# A helical minibinder against a UPF0125 protein

The starting design was a 64-residue minibinder directed at UPF0125 protein FCL42_09190 from Gammaproteobacteria, possibly a single domain of it.

Target sequence: MFKLDVVYALPDSATVIAVEAQEGDTIEQLVERSGIVQRHPEIDPKQNKVGIFSRQVKWDYQIQKGDRIEIYRPLIADPKEVRKRRAEQAKDKRS

Starting design: SEEIYAYLKDPDYASVFEYVKQNIKIHGRLTKEQIENILEFIKEFGLDEKFYNLIKKYLLEYLQ

A model of the two together, with the target as the first chain:
């Protein structure tokens, strides 16, 4: 058992909640255990990306001792979708 | 950094920059590895290379 921070970025601050964890716990389990979803009910695995030391991971990622869970506010779209849309815009501009 | 602001009129660039700011808000200071992780992800968006160079310079101000 060890303590691990769950962090959620807000426009002007961040919420940090410590939770007791053990190896094999997933981000999803720890986010729920921390109580951060009750405090910020908009948090949703389908909308929010998560990371470990600024590396994006899946919600079923199994944490290790020393990890810190980072919850990001939603991005506009998937990188591939943005890249595709912008390529279409450049094509239309030339035609 | 004035050049960054010129890009932010485009919503895609503004959204990417917001992600960058979220990382700074979460961590305060960043390791070299974190800066590399941030850059790797935002480069997947395929935006202008000049913008990414400006973002790297911005992130280095927060290096531990």
């Amino acid at each position: 058992m060890f303590k691990l921070d769950v962090v959620y970025a807000l426009p002007d601050s961040a919420t940090v909640i410590a939770v007791e964890a053990q190896e094999g716990d997933t981000i999803e389990q720890l986010v729920e255990r921390s109580g951060i979803v009750q405090r910020h009910p908009e948090i949703d695995p389908k909308q929010n990306k998560v990371g470990i030391f600024s590396r994006q991971v899946k919600w079923d990622y199994q944490i290790q001792k020393g990890d810190r869970i980072e919850i990001y506010r939603p991005l506009i779209a998937d990188p591939k979708e943005v890249r595709k849309r912008r390529a279409e815009q450049a094509k239309d501009k030339r035609s | 950094s004035e050049e960054i602001y010129a890009y932010l009129k485009d919503p895609d660039y503004a959204s990417v920059f917001e992600y960058v700011k979220q990382n700074i808000k979460i961590h305060g200071r960043l390791t070299k590895e974190q800066i590399e992780n941030i850059l790797e992800f935002i480069k997947e968006f395929g935006l202008d290379e000049k913008f990414y160079n400006l973002i790297k310079k911005y992130l280095l101000e927060y290096l531990q």

The binder's second helix ran from the target's V82 past L75 and Y72 to the strand residues V7 and A9. Its third helix lay along the target's F53–Q56 loop and reached P79. Every structure and binding outcome described here was computed, not measured.

Each round tested swaps in the parent sequence, the best design up to that point. Swaps were carried forward only where stated.

## Round 1: D48->E

The binder's D48, in a loop, had no steady contact with the target. The binder with D48->E was predicted to bind about as avidly as the parent sequence. The longer acid found no partner either.

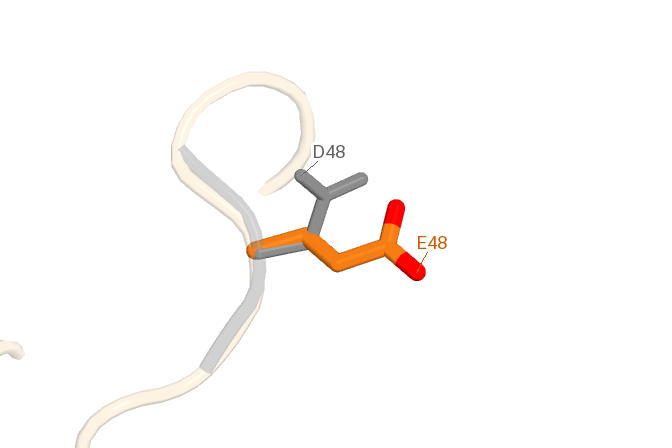
D48->E, with the old side chain gray and the new one orange; target residues, blue in close-ups, are too distant to appear here. These views use one predicted model apiece and draw its polar contacts as dashes; a bond that most other predictions lack is treated as absent in the text.

## Round 2: N23->H

In the binder's second helix, N23 hydrogen-bonded to target S54 and Y72 and rested against Y72. By prediction, N23->H was a large gain for binding, and it entered the parent sequence. Histidine kept the bond to S54, gave up the one to Y72, and lay against both residues. Its flat ring probably filled this space better than a small amide.

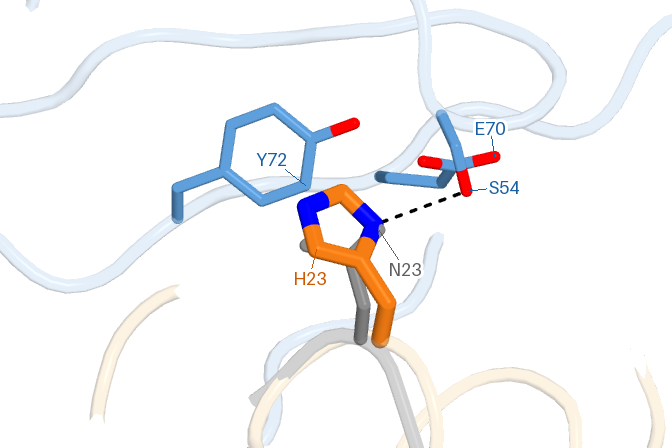
N23->H with target S54, E70 and Y72.

## Round 3: K25->I/H27->N

Near the end of that helix, K25 touched target A9, and H27 lay against target E70 and hydrogen-bonded to it. For this binder, the pair was predicted to help binding, and both swaps were kept. I25 settled against target S13, while N27 bonded to target R68. Removing a lysine near that arginine may have helped, but neither swap could be credited separately.

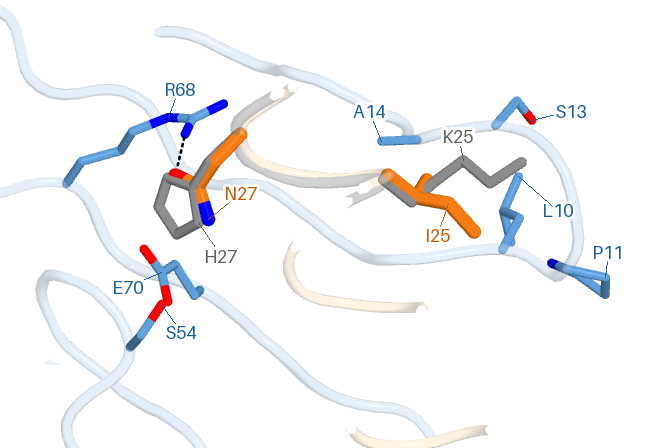
K25->I/H27->N with target S13, R68, E70 and their neighbors.

## Round 4: F41->Q

F41, in the binder's third helix, lay against target Q56, L75 and P79. The predicted binding outlook for F41->Q was negative. Glutamine exchanged those contacts for a hydrogen bond to the backbone of target S54, apparently poor compensation for uncovering a largely nonpolar patch.

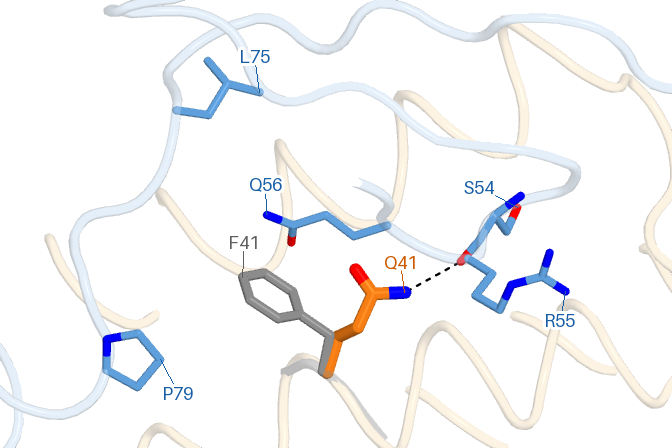
F41->Q with target S54, Q56, L75 and P79.

## Round 5: F45->Y

One turn along, the binder's F45 covered target L75, D78, P79 and V82. With F45->Y, the binder was expected to bind about as avidly as the parent sequence. Tyrosine traded target L75 for I76 and hydrogen-bonded to the backbone of A77. The retained ring seemed to matter more than the added hydroxyl.

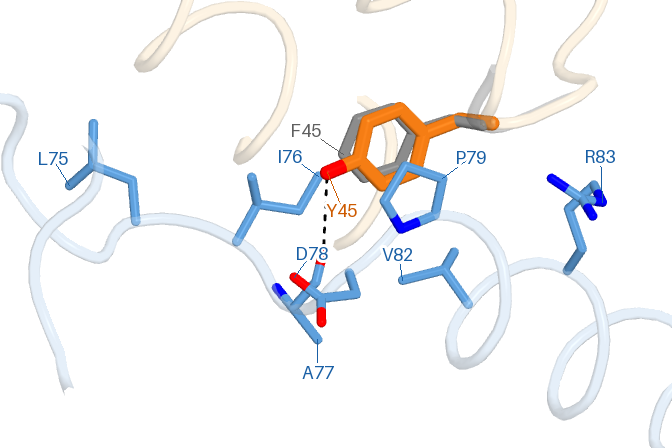
F45->Y with target L75 through P79, V82 and R83.

## Round 6: F45->E/G46->W

Beside the binder's F45, seated on the target's P79 patch, G46 only grazed target R83. In the model, the pair was a large loss for binding. Neither new residue held a steady contact, and binder F41 slipped off target L75 and P79. A charge probably suited this nonpolar surface badly, although the bulky tryptophan may have shared the blame.

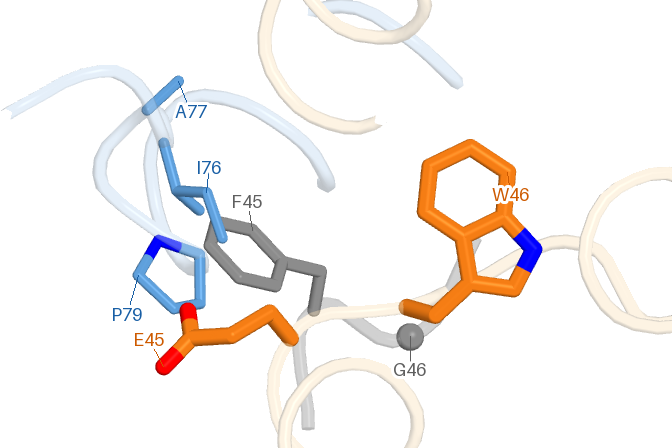
F45->E/G46->W with target I76, A77 and P79, the old binder overlaid on the new pose.

## Round 7: H23->F

The binder's H23 lay against target S54 and Y72 and hydrogen-bonded to S54. H23->F was predicted to be binding-neutral. Phenylalanine touched both residues without that bond, suggesting that the ring was what had counted in round 2.

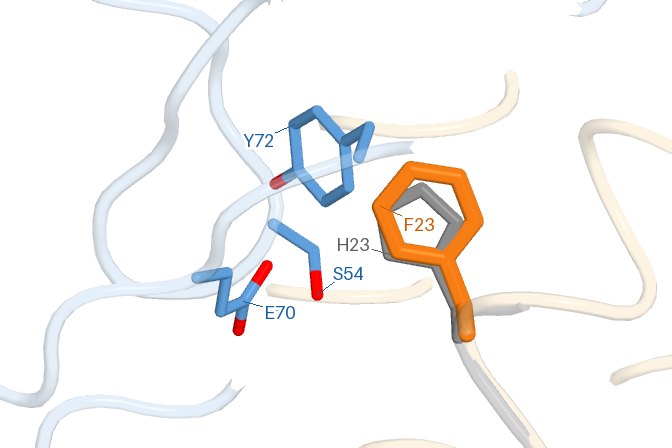
H23->F with target S54, E70 and Y72.

## Round 8: E18->D/G46->Q

The binder's E18 formed a salt bridge with target R73, while G46 brushed target R83. The computed binding outlook was positive, and both swaps joined the parent sequence. D18 preserved the bridge, and Q46 rested against R83. A less flexible acid, the added contact, or both could explain the gain.

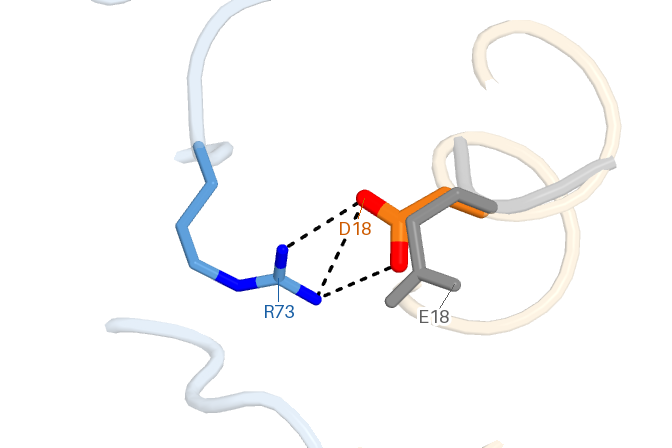
E18->D with target R73.

## Round 9: D18->N/Q22->L

The binder's D18 paired with target R73, and Q22 nestled among target A9, Y72 and R73, hydrogen-bonding to the R73 backbone. The doubly swapped binder was predicted to bind far less avidly than the parent sequence. N18 merely grazed target L75, while L22 touched A9, Y72 and L75. Losing both polar links to R73 was the likely cause.

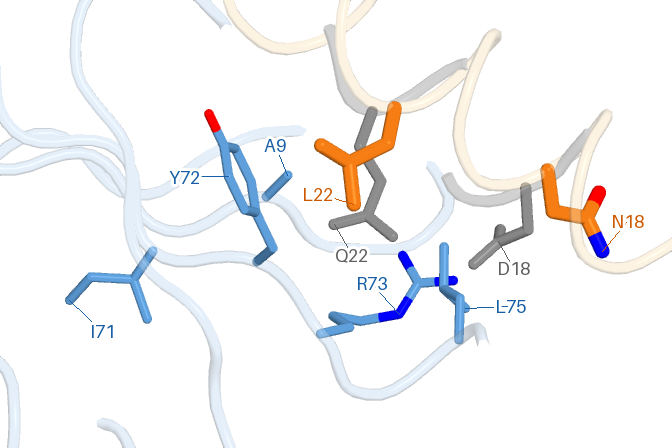
D18->N/Q22->L with target A9, Y72, R73 and L75.

## Round 10: F41->L/F45->V

Together, the binder's F41 and F45 covered the target around L75 and P79. By prediction, replacing both was a large loss for binding. L41 scarcely reached target Q56 and P79, and V45 retained only P79 and V82. Greasy character alone seemed insufficient without the breadth of the rings.

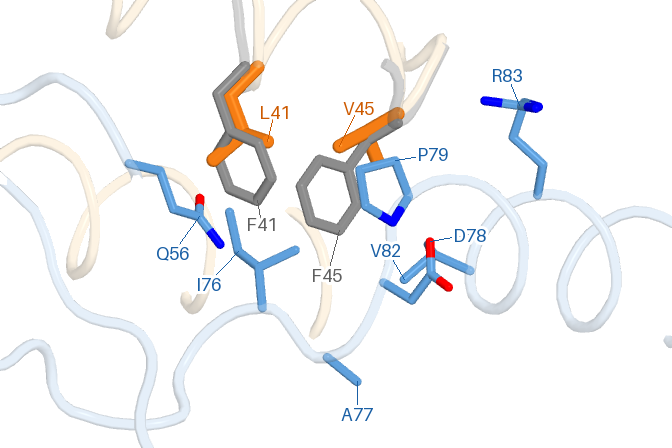
F41->L/F45->V with target Q56, D78, P79 and V82.

## Round 11: Y19->Q/F41->Q

The binder's Y19 hydrogen-bonded to target Q56 and lay against Y72 and L75, while F41 touched Q56, L75 and P79. The pair was expected to hinder binding. Q19 kept only L75, and Q41 bonded to the backbone of target S54 and Q56. Since F41->Q was unfavorable by itself, the tyrosine's contribution remained unclear.

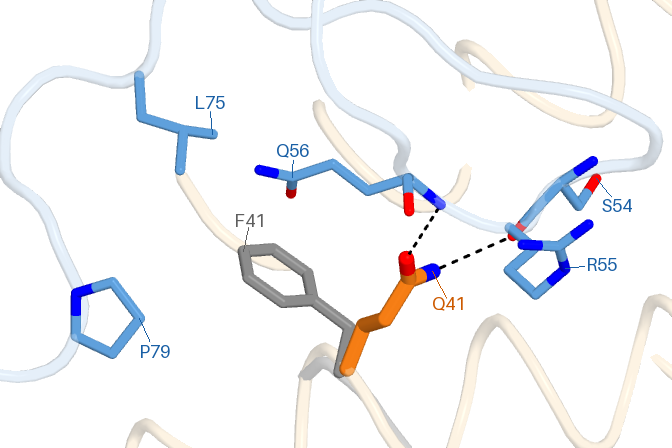
F41->Q with target S54, Q56, L75 and P79.

## Round 12: I26->L

The binder's I26 sat against target V7, A9, E70 and Y72, its backbone bonded to R68. The predicted binding outlook for I26->L was neutral. Leucine kept all of this and also touched target Y8, so the site appeared to accept either shape.

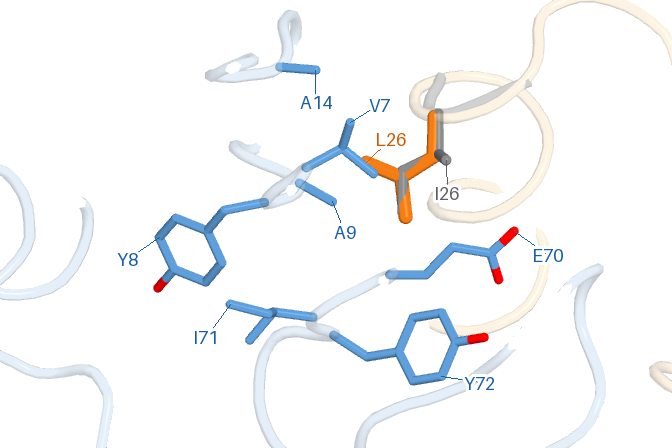
I26->L with target V7, Y8, A9, E70 and Y72.

## Round 13: D12->A/D18->S

The binder's D12 touched target V82 and formed salt bridges with R85 and R86, while D18 paired with target R73. With both swaps, the binder was predicted to bind less avidly than the parent sequence. Its A12 touched target P79, and S18 hardly reached R73. Lost charge pairing probably explained the decline, though neither acid was isolated.

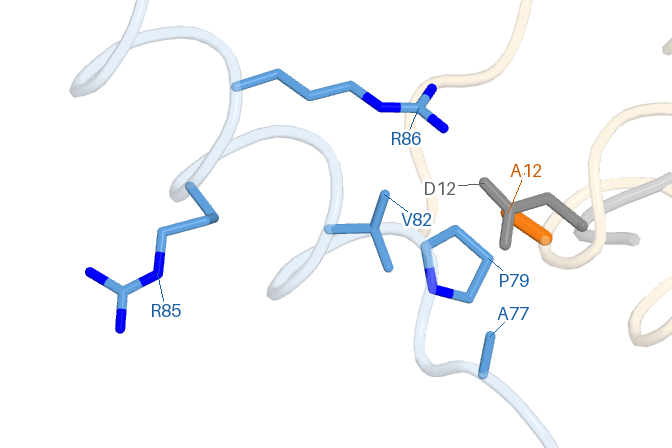
D12->A with target P79, V82, R85 and R86.

## Round 14: E40->D/F45->Y

In the third helix, the binder's E40 formed a salt bridge with target R55, and F45 covered the P79 patch. In the model, the pair was a non-event for binding. D40 lost the bridge, while Y45 kept the ring's contacts and bonded to the backbone of target A77, much as in round 5.

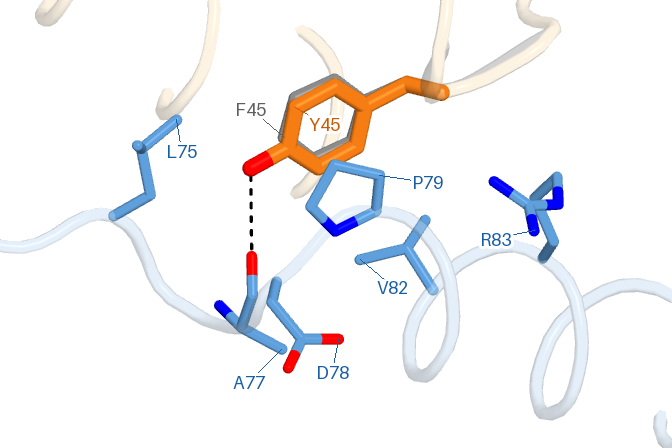
F45->Y with target L75, A77, D78, P79 and V82.

## Round 15: E40->H

Here the binder's E40, partner of target R55, was changed alone. E40->H was predicted to be binding-neutral. Histidine made no steady contact, implying that this bridge contributed little, perhaps because water competed for it.

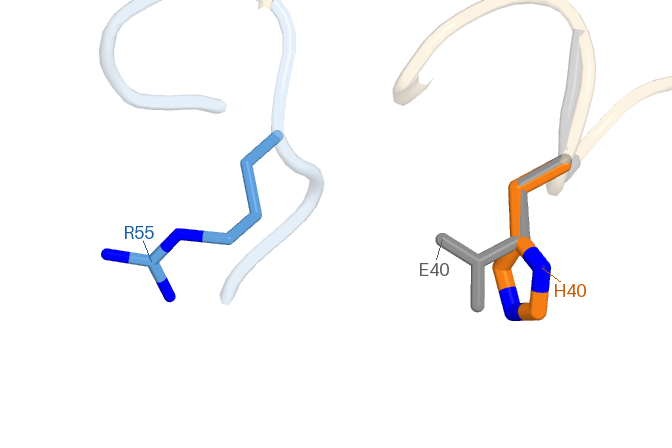
E40->H with target R55.

## Round 16: S15->D

The binder's S15 rested against target I76 and hydrogen-bonded to its backbone. The computed binding outlook for S15->D was neutral. Aspartate kept both interactions and also touched target L75, so either small polar residue seemed adequate.

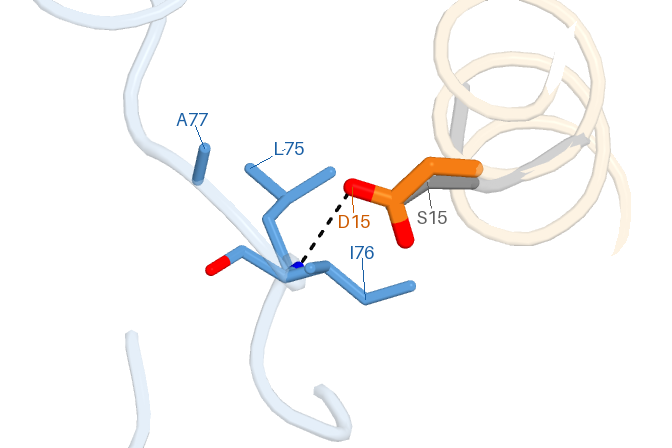
S15->D with target L75, I76 and A77.

## Round 17: P11->Y/F45->I

The binder's P11, at the start of the second helix, grazed target I76, and F45 spanned target L75, D78, P79 and V82. The swapped binder was expected to bind far less avidly than the parent sequence. Y11 lay against I76, but I45 held only P79 and V82. This resembled the shrunken footprint of valine in round 10, although losing the proline may also have mattered.

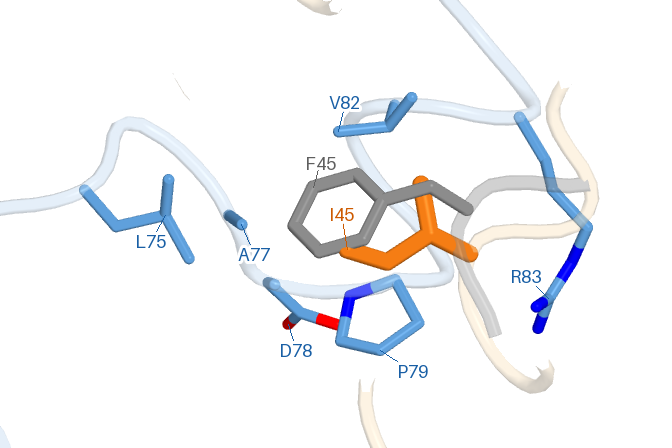
F45->I with target L75, D78, P79 and V82.

## Round 18: D10->K/Q22->L

The binder's loop residue D10 paired with target R86, while Q22 touched target A9, Y72 and R73 and bonded to the R73 backbone. By prediction, the pair was a large loss for binding. K10 found no partner, binder D12 also lost its bridge to R86, and L22 kept only A9 and Y72. Charge repulsion and the missing backbone bond were both plausible causes.

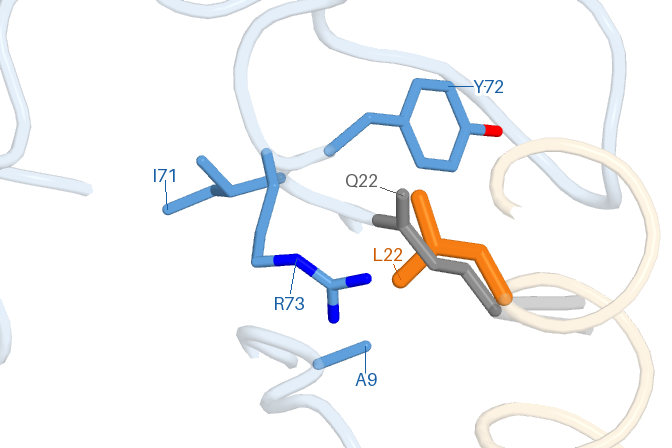
Q22->L with target A9, I71, Y72 and R73.

## Round 19: Q34->F

Early in the third helix, the binder's Q34 lay against target F53 and S54. Q34->F was predicted to hinder binding greatly. Phenylalanine kept only S54. A rigid ring may have fitted this loop poorly, but the contacts did not explain so large a drop.

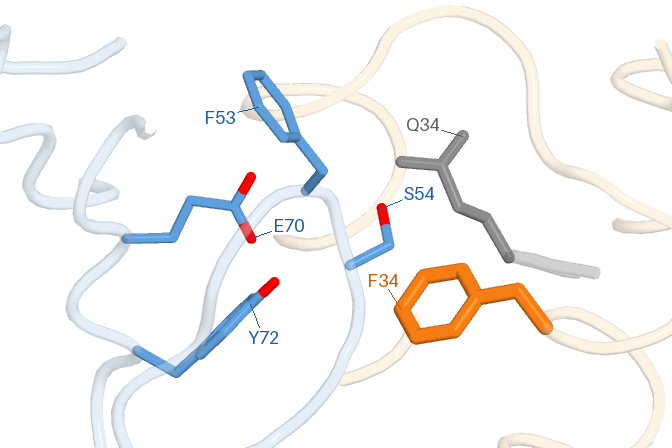
Q34->F with target F53, S54, E70 and Y72.

## The resulting design

The best design came from round 8 and carried E18->D/N23->H/K25->I/H27->N/G46->Q. It was predicted to bind far better than the start, with a confidently modelled interface.

Final design: SEEIYAYLKDPDYASVFDYVKQHIIINGRLTKEQIENILEFIKEFQLDEKFYNLIKKYLLEYLQ

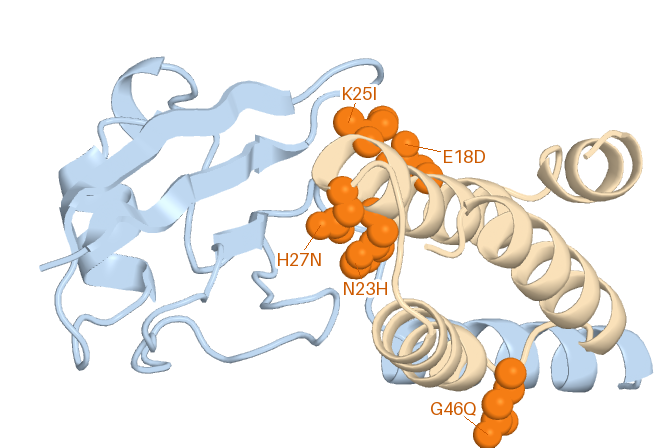
The final complex, with the target pale blue, the binder pale orange and the changed side chains as orange spheres.

## What this target wants

The predictions favored aromatic rings at binder position 23, against target S54 and Y72, and at 41 and 45, over target L75 and P79. Histidine or phenylalanine served at 23, phenylalanine at 41, and phenylalanine or tyrosine at 45. Position 26 accepted isoleucine or leucine, position 15 serine or aspartate, and positions 40 and 48 appeared tolerant.

On the evidence of paired swaps, the models also favored acids at binder positions 10, 12 and 18, facing target R86, R85 and R73, and glutamine at 22 to bond with the R73 backbone. I25, N27 and Q46 belonged to favorable pairs, with their individual shares unknown.

The predictions argued against glutamine at 41, phenylalanine in place of Q34, and combinations that removed the ring at 45, put leucine at 22 or stripped the acids at 10, 12 or 18.